# Antibody Fv substitutions against Stage 0 sporulation protein A

The target is Stage 0 sporulation protein A from Eubacteriales.

Target sequence: MKNMIFDTSAEMTDIYDLLLRLGVTANYIGFFHTAFAVHLAIQEPERLLLVTKCLYPEVAGQYQTNWSCVERNIRMIAEIAWNRSRPFLEELARRPLMDRPKASEFLAILAAYLLPRQYGDT

Starting heavy (HC) and light (LC) chains, each numbered sequentially: VH: EVQLVQSGAEVKKPGSSVKVSCKASGYILSEYYLSWVRQAPGQGLEWMGEIYQNIDYTYYAQKFQGRVTITADESTSTAYMELSSLRSEDTAVYYCARISGYSLSLEYWGQGTLVTVSS VL: NFMLTQPHSVSESPGKTVTISCTRSSGRIRRRFLQWYQQRPGSAPTTVIYRGSNRPSGVPDRFSGSIDSSSNSASLTISGLKTEDEADYYCQSQESILSPPVFGGGTKLTVL

Co-folded model of the target and the binder:
């Protein structure tokens, strides 16, 4: 497994903190897959339109795995957040969620909340 | 709809402990972060700590570490803050407040509980 | 690990405008975490601005918030002052999503 070390940048700290507040801990490999996927989506939101073609393969390359494993691991993280913190997840989404979000929808919720251009500074 | 109702005022002697309650209604207590904040007479707001029962999470401000214990009882929808080894400087109004998940602001506040520490 | 500095008091006449400042001592002020609370005498605080400039439902539009990155400060502006605006005002921020909140020292607004 490549790159299990925490990135200490302010953006990455916000992503890790958000997952932790949702009840997701770093003892799941999907924690790191999700954090990196959100990071990439903040940099280029169009990646969320192309998850199987672009986003998941890019995460898979970083962690030396395949995109279907990445999707499954992120789906598990979405399930953990849903089971432990559904009301908080709905607050981040700013809408009720009828069902557990799909992996791509979960990433979109986190990335949209953290997208820096909406806030004018870091 | 969302309400936080706290226990009544208390007078305590130095060296004793106080346990303030905060009863939540209109929501499920364990599903939201709850903070405790105090305000000494004529002074500003001071954050003490928070609890999120769904994941057994508590966190205490460094100033109060070792003296404060924050707990919650889901069956009675009541959170508690206990402060031990009381001193006169602990005379304050103690508030519970629910944190907004979106803004991280303290959105719903209890009415406050005056704790007076005097001999 | 930072402080938020506010003026101790401000005063102004009804109908006028005041601005209350909140300056962060170290590190960059972050709009995402910048809140303002109003506390009337004998009452718990209430949120009047969140995330730098947003008003909760029920807060009059004469309350506005702004961030000035060059001075590393936030401002609460209250126009059309009313006697009911006489209160203490606190800014609050934090370093990151999980960091402890930090409150400013508070500003007493007197409406003369």
């Amino acid at each position: 497994m490549k790159n299990m070390i925490f990135d200490t940048s302010a953006e990455m700290t916000d992503i890790y903190d958000l997952l932790l507040r949702l009840g997701v801990t770093a003892n799941y490999i999907g924690f790191f897959h999700t954090a990196f996927a959100v990071h990439l989506a903040i940099q280029e939101p169009e990646r969320l339109l192309l998850v199987t073609k672009c986003l998941y393969p890019e995460v898979a390359g970083q962690y030396q795995t395949n995109w279907s494993c990445v999707e499954r691991n992120i789906r598990m993280i979405a399930e953990i957040a849903w089971n432990r913190s559904r009301p908080f997840l709905e607050e981040l989404a700013r809408r009720p969620l009828m069902d557990r979000p799909k992996a791509s929808e979960f990433l979109a919720i986190l990335a949209a909340y953290l997208l820096p251009r909406q806030y004018g500074d870091t | 709809e969302v309400q936080l109702v706290q226990s009544g005022a208390e007078v305590k002697k130095p060296g004793s402990s106080v346990k303030v309650s905060c009863k939540a209604s209109g929501y499920i207590l364990s599903e939201y972060y709850l903070s405790w904040v105090r305000q000494a007479p004529g002074q500003g707001l001071e954050w003490m700590g928070e609890i999120y029962q769904n994941i057994d999470y508590t966190y205490y401000a460094q100033k109060f570490q070792g003296r404060v214990t924050i707990t919650a009882d889901e069956s009675t929808s009541t959170a508690y803050m206990e402060l031990s080894s009381l001193r006169s400087e602990d005379t304050a109004v103690y508030y519970c407040a629910r944190i907004s998940g979106y803004s991280l602001s303290l959105e719903y506040w209890g009415q406050g509980t005056l704790v007076t520490v005097s001999s | 690990n930072f402080m938020l500095t506010q003026p101790h008091s401000v005063s102004e006449s009804p109908g006028k405008t005041v601005t209350i400042s909140c300056t962060r001592s170290s590190g960059r002020i972050r709009r995402r975490f910048l809140q303002w609370y109003q506390q009337r005498p004998g009452s718990a605080p209430t949120t009047v601005i969140y995330r730098g400039s947003n008003r909760p439902s029920g807060v009059p539009d004469r309350f506005s918030g702004s961030i000035d990155s060059s001075s590393n400060s936030a401002s609460l502006t209250i126009s059309g002052l009313k006697t009911e605006d006489e209160a203490d005002y606190y800014c609050q921020s934090q370093e990151s999503i999980l960091s402890p909140p930090v409150f400013g020292g508070g500003t007493k607004l007197t409406v003369l």

All structures and outcomes here are computed predictions, not measurements, and real binding may differ.

## Design 1: HC Y33F + LC R28K

Problem: Is this pair good or bad for predicted binding?

Solution: Very bad, and no reliable complex is predicted. In the starting design, HC Tyr33 lies against target Arg21 and hydrogen-bonds to its backbone, while LC Arg28 only grazes target Thr122. Phenylalanine's missing hydroxyl is a plausible cause, though the substitutions are not separated. The start remains the working design.

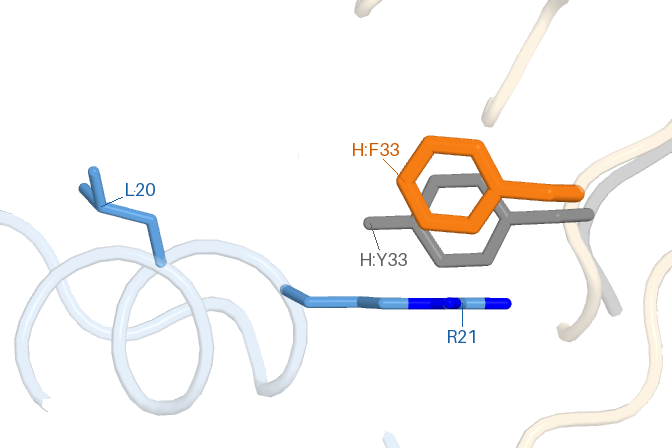
HC Y33F near target Leu20 and Arg21, with the old side chain gray, the new one orange and target residues blue. Dashes in these pictures mark polar contacts in a single prediction; the text follows the consensus of the predictions, so the two can differ.

## Design 2: HC Y32K + LC R32I

Problem: Do these substitutions strengthen binding?

Solution: No, predicted binding gets far weaker. HC Tyr32 originally rests on target Pro87, and LC Arg32 hydrogen-bonds to the backbone of target Tyr113 and Leu114. Isoleucine's side chain cannot donate those bonds, and lysine lacks a flat ring. Either loss could matter, but the variant's placement is too uncertain to tell.

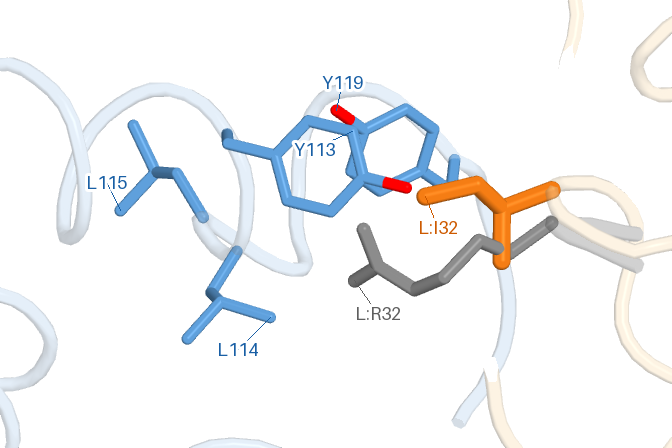
LC R32I, overlaid on the working design's pose, near target Tyr113, Leu114 and Leu115.

## Design 3: HC Y52M + HC N54E

Problem: How would binding shift with this pair?

Solution: It would likely weaken greatly. HC Tyr52 and Asn54 both hydrogen-bond to the backbone of target Arg84, and the tyrosine also bonds to target Ser85. Neither new side chain normally donates hydrogen bonds, which may be why no dependable binding arrangement emerges.

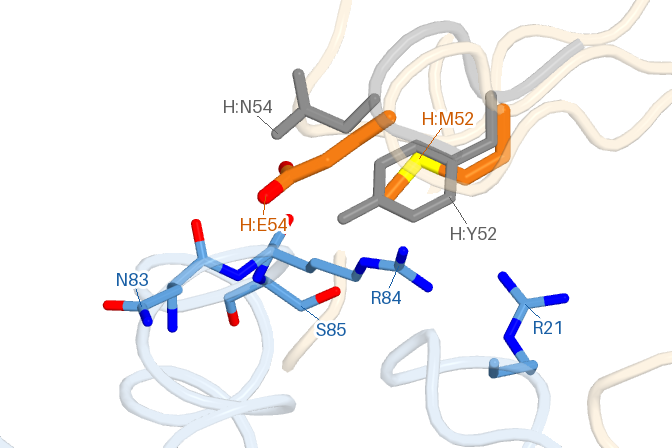
HC Y52M + HC N54E, overlaid on the working design's pose, near target Arg21, Arg84 and Ser85.

## Design 4: HC E50W + LC R28N

Problem: Are these substitutions good or bad for binding?

Solution: Very bad, according to the prediction. HC Glu50 sits at the fringe of target Arg21, and LC Arg28 at the fringe of target Thr122. Such light contacts explain little, and the new ones cannot be trusted. Tryptophan might crowd the site or remove a helpful negative charge.

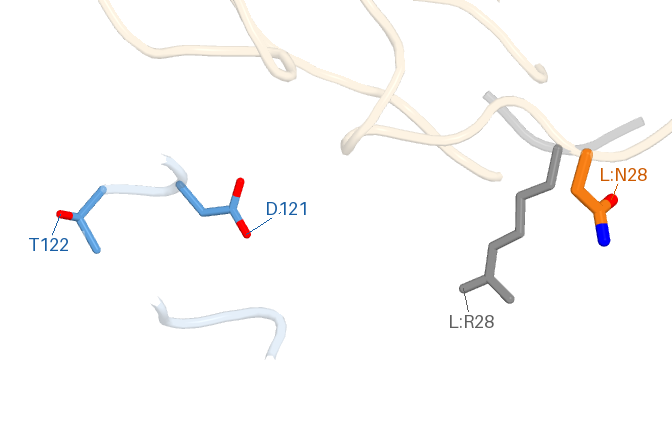
LC R28N near target Asp121 and Thr122.

## Design 5: HC E31D + LC S96R

Problem: Does this pair strengthen binding?

Solution: Yes, predicted binding strengthens. LC Ser96 hydrogen-bonds to target Asp17, whereas arginine forms a salt bridge with it and also reaches target Thr13. HC residue 31 touches target Pro87 before and after, and LC Ile97 loses contact with target Asp14. Charge pairing seems the likelier benefit, although it is not isolated. Both substitutions enter the working design.

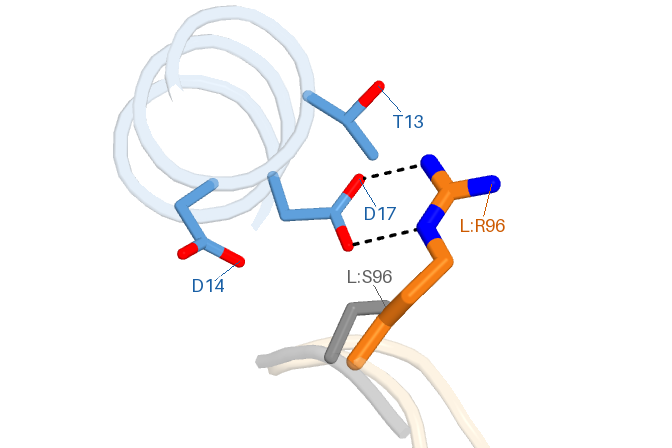
LC S96R near target Thr13, Asp14 and Asp17.

## Design 6: HC L104W

Problem: How would binding shift with this substitution?

Solution: It would probably strengthen. HC Leu104 contacts only target Arg21. Tryptophan keeps that contact, extends to target Phe88 and hydrogen-bonds to target Tyr113, suggesting that a broad ring with a polar NH suits this patch. Elsewhere, LC Ile97 regains target Asp14 and adds a backbone hydrogen bond to target Arg21, while HC Tyr32 leaves target Pro87. The substitution is carried forward.

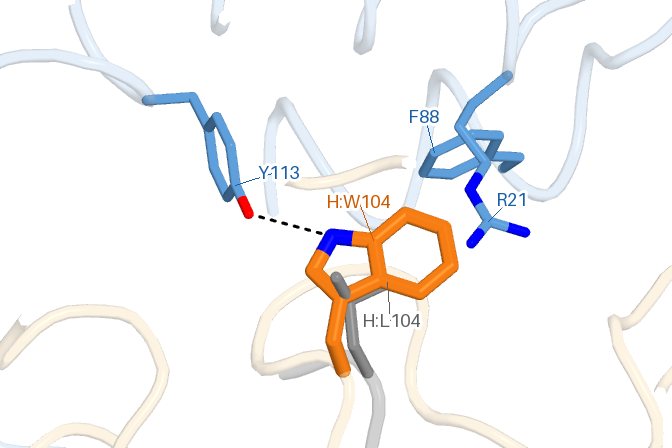
HC L104W near target Arg21, Phe88 and Tyr113.

## Design 7: LC R32L + LC R96K

Problem: Is this pair good or bad for predicted binding?

Solution: Very bad. LC Leu32 loses arginine's hydrogen bonds to the backbone of target Tyr113 and Leu114 and hardly reaches the surface. LC Lys96 still touches target Thr13 but, despite its charge, makes no salt bridge with target Asp17. A new bond from LC Arg51 to the target Tyr113 backbone apparently cannot offset these losses.

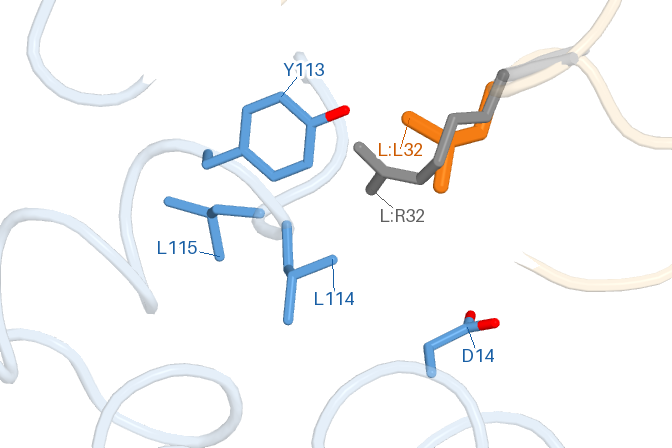
LC R32L near target Asp14, Tyr113 and Leu114.

## Design 8: LC S57H

Problem: Does this substitution strengthen binding?

Solution: No, predicted binding stays about the same. Neither serine nor histidine at LC position 57 engages the target consistently. HC Tyr32 returns to target Pro87 without evident benefit, and the working design keeps serine.

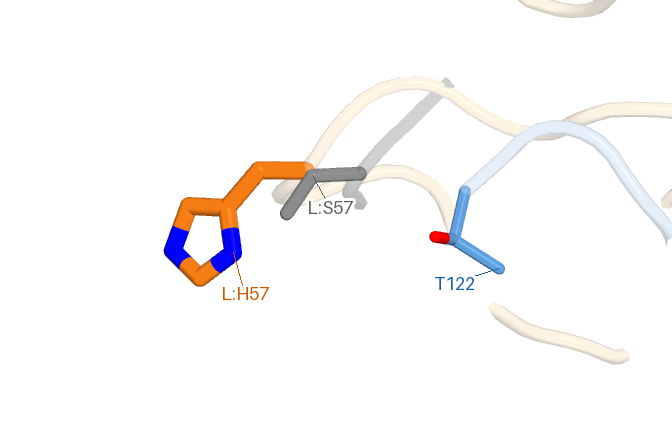
LC S57H shown with target Thr122.

## Design 9: HC Y57F + LC R32W

Problem: How would binding shift with these substitutions?

Solution: It would probably strengthen. LC Trp32 trades arginine's bonds to the target backbone for packing against target Tyr113, Pro116 and Arg117. HC residue 57 merely brushes target Arg21 either way, although HC Tyr52 now leans on target Ser85 and the HC Ile55 backbone bonds to target Arg84.

The added contacts may outweigh a cost at LC Arg30, which loses its salt bridge with target Asp14 and approaches the positive target Arg117. Neither substitution can take sole credit, and both are kept.

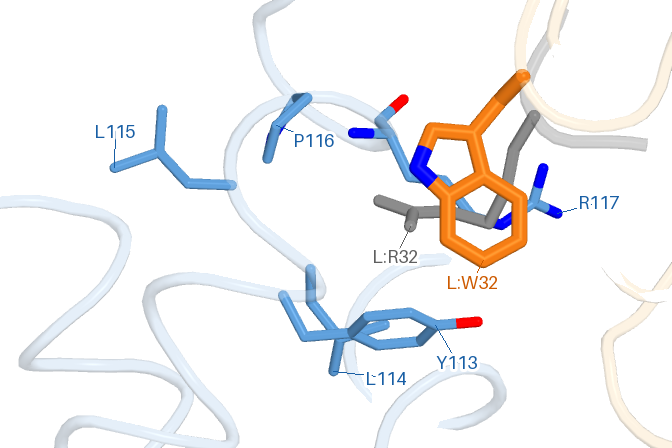
LC R32W near target Tyr113, Pro116 and Arg117.

## Design 10: HC Y52G + HC Y102K

Problem: Are these substitutions good or bad for predicted binding?

Solution: Very bad, leaving the binder without a reliable placement. HC Tyr52 touches and hydrogen-bonds to target Ser85, and HC Tyr102 lies against target Arg94 and Tyr113. Glycine removes the first side chain entirely, while lysine replaces the second with a charge that target Arg94 may repel.

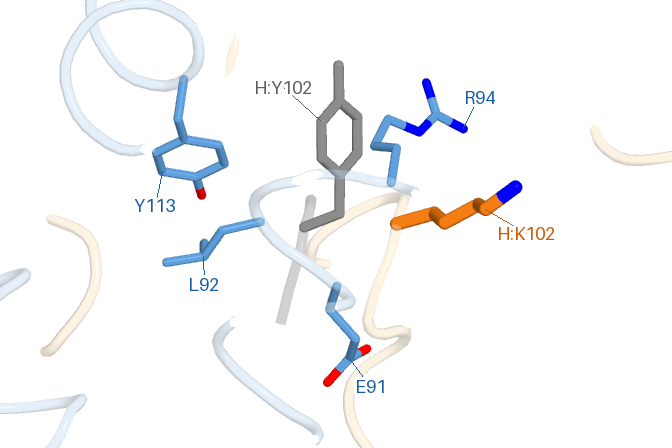
HC Y102K, overlaid on the working design's pose, near target Glu91, Arg94 and Tyr113.

## Design 11: LC R31D + LC W32R

Problem: Does this pair strengthen binding?

Solution: No, modelled binding is about unchanged. LC Asp31 gives up arginine's contact with target Asp121. LC Arg32 exchanges tryptophan's packing for hydrogen bonds to the backbone of target Tyr113, Leu114 and Leu115. LC Arg30 also moves away from target Arg117 and recovers its salt bridge with target Asp14. Gains and losses seem to balance, and the working design stands.

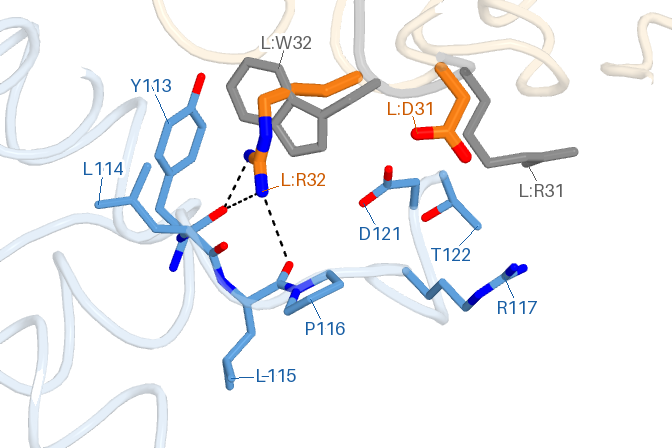
LC R31D + LC W32R near target Tyr113 through Arg117 and Asp121.

## Design 12: HC W104L + LC W32L

Problem: How would binding shift with these two leucines?

Solution: It would likely weaken. HC Leu104 keeps target Arg21 but loses target Phe88 and the hydrogen bond to target Tyr113. LC Leu32 keeps target Tyr113 but no longer reaches target Pro116 or Arg117. The smaller side chains probably cover too little surface, even though LC Arg30 regains its salt bridge.

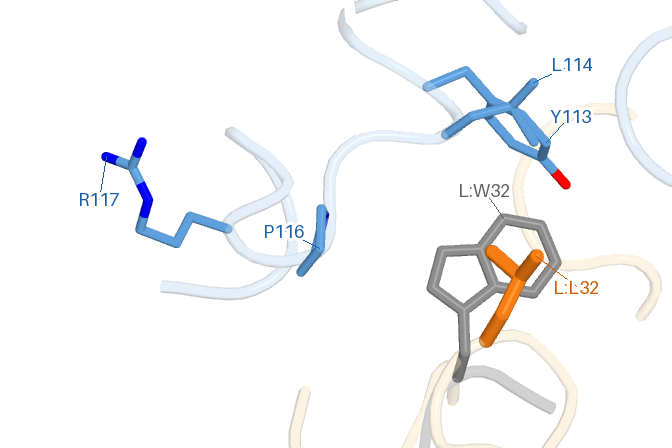
LC W32L near target Tyr113, Pro116 and Arg117.

## Design 13: HC Y33Q + LC R51I

Problem: Is this pair good or bad for predicted binding?

Solution: Very bad, and the modelled complex becomes uncertain. HC Tyr33 sits against target Arg21 and Phe88 and bonds to the former's backbone, whereas LC Arg51 only skims target Tyr113. Glutamine can hydrogen-bond but lacks tyrosine's ring and reach, making it the likelier, though unproven, cause.

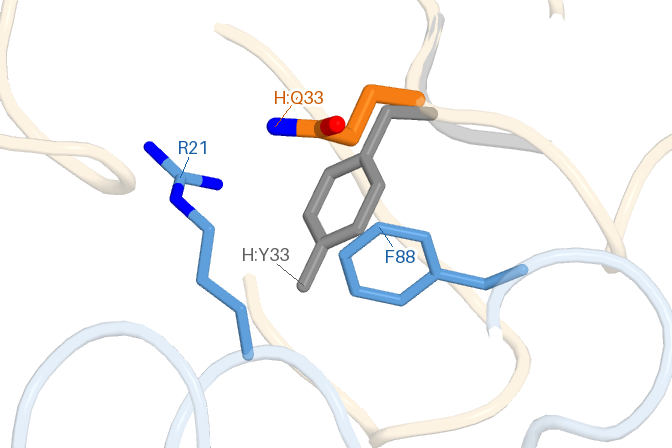
HC Y33Q, overlaid on the working design's pose, near target Arg21 and Phe88.

## Design 14: HC W104L

Problem: Does this substitution alone strengthen binding?

Solution: No, predicted binding gets weaker. Leucine again retains target Arg21 while losing target Phe88 and Tyr113, supporting the explanation for Design 6. Because this substitution suffices for a setback, the part played by LC W32L in Design 12 remains unclear.

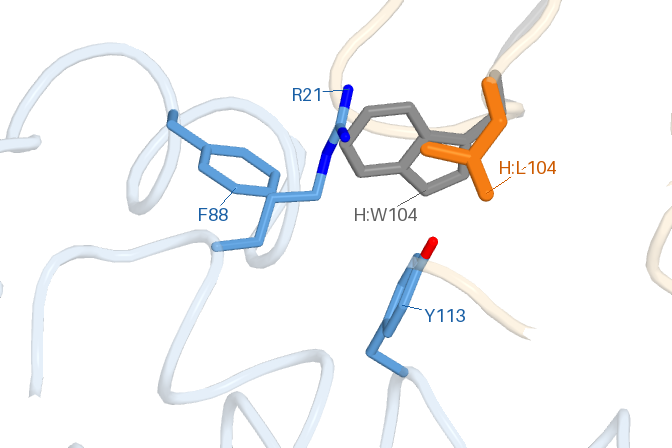
HC W104L near target Arg21, Phe88 and Tyr113.

## What the target wants

Design 9 is the best overall and is predicted to bind far better than the start. It carries HC E31D + HC Y57F + HC L104W + LC R32W + LC S96R.

Final sequences: VH: EVQLVQSGAEVKKPGSSVKVSCKASGYILSDYYLSWVRQAPGQGLEWMGEIYQNIDFTYYAQKFQGRVTITADESTSTAYMELSSLRSEDTAVYYCARISGYSWSLEYWGQGTLVTVSS VL: NFMLTQPHSVSESPGKTVTISCTRSSGRIRRWFLQWYQQRPGSAPTTVIYRGSNRPSGVPDRFSGSIDSSSNSASLTISGLKTEDEADYYCQSQERILSPPVFGGGTKLTVL

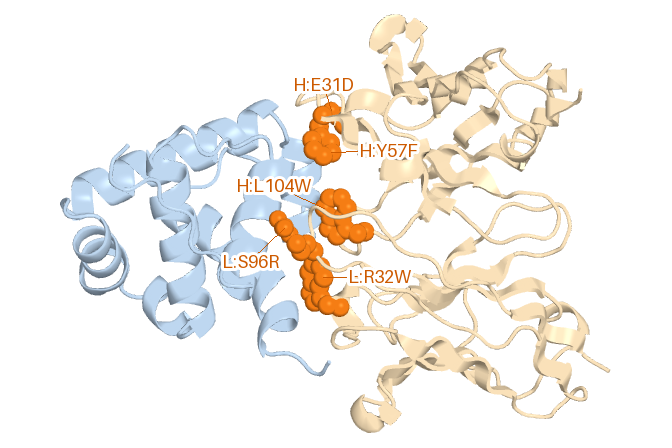
The final complex, with the target pale blue, the binder pale orange and side chains that differ from the start as orange spheres.

The predictions most clearly favor tryptophan over leucine at HC 104, where it spans target Arg21, Phe88 and Tyr113. Evidence from paired substitutions also favors tyrosines at HC 33, 52 and 102, facing target Arg21, Ser85 and Arg94 respectively, and arginine at LC 96 opposite target Asp17. LC 32 appears to suit either tryptophan for broad packing or arginine for bonds to the target backbone. Hydrophobic LC Ile97 and Leu98 cover the target helix around Asp17 and Arg21, but alternatives there are untested.

The predictions disfavor combinations that strip rings or hydrogen-bond donors from those tyrosine sites, or that place leucine or isoleucine at LC 32, lysine at LC 96 or tryptophan at HC 50. Even a conservative substitution may be costly when it removes the group that meets the target.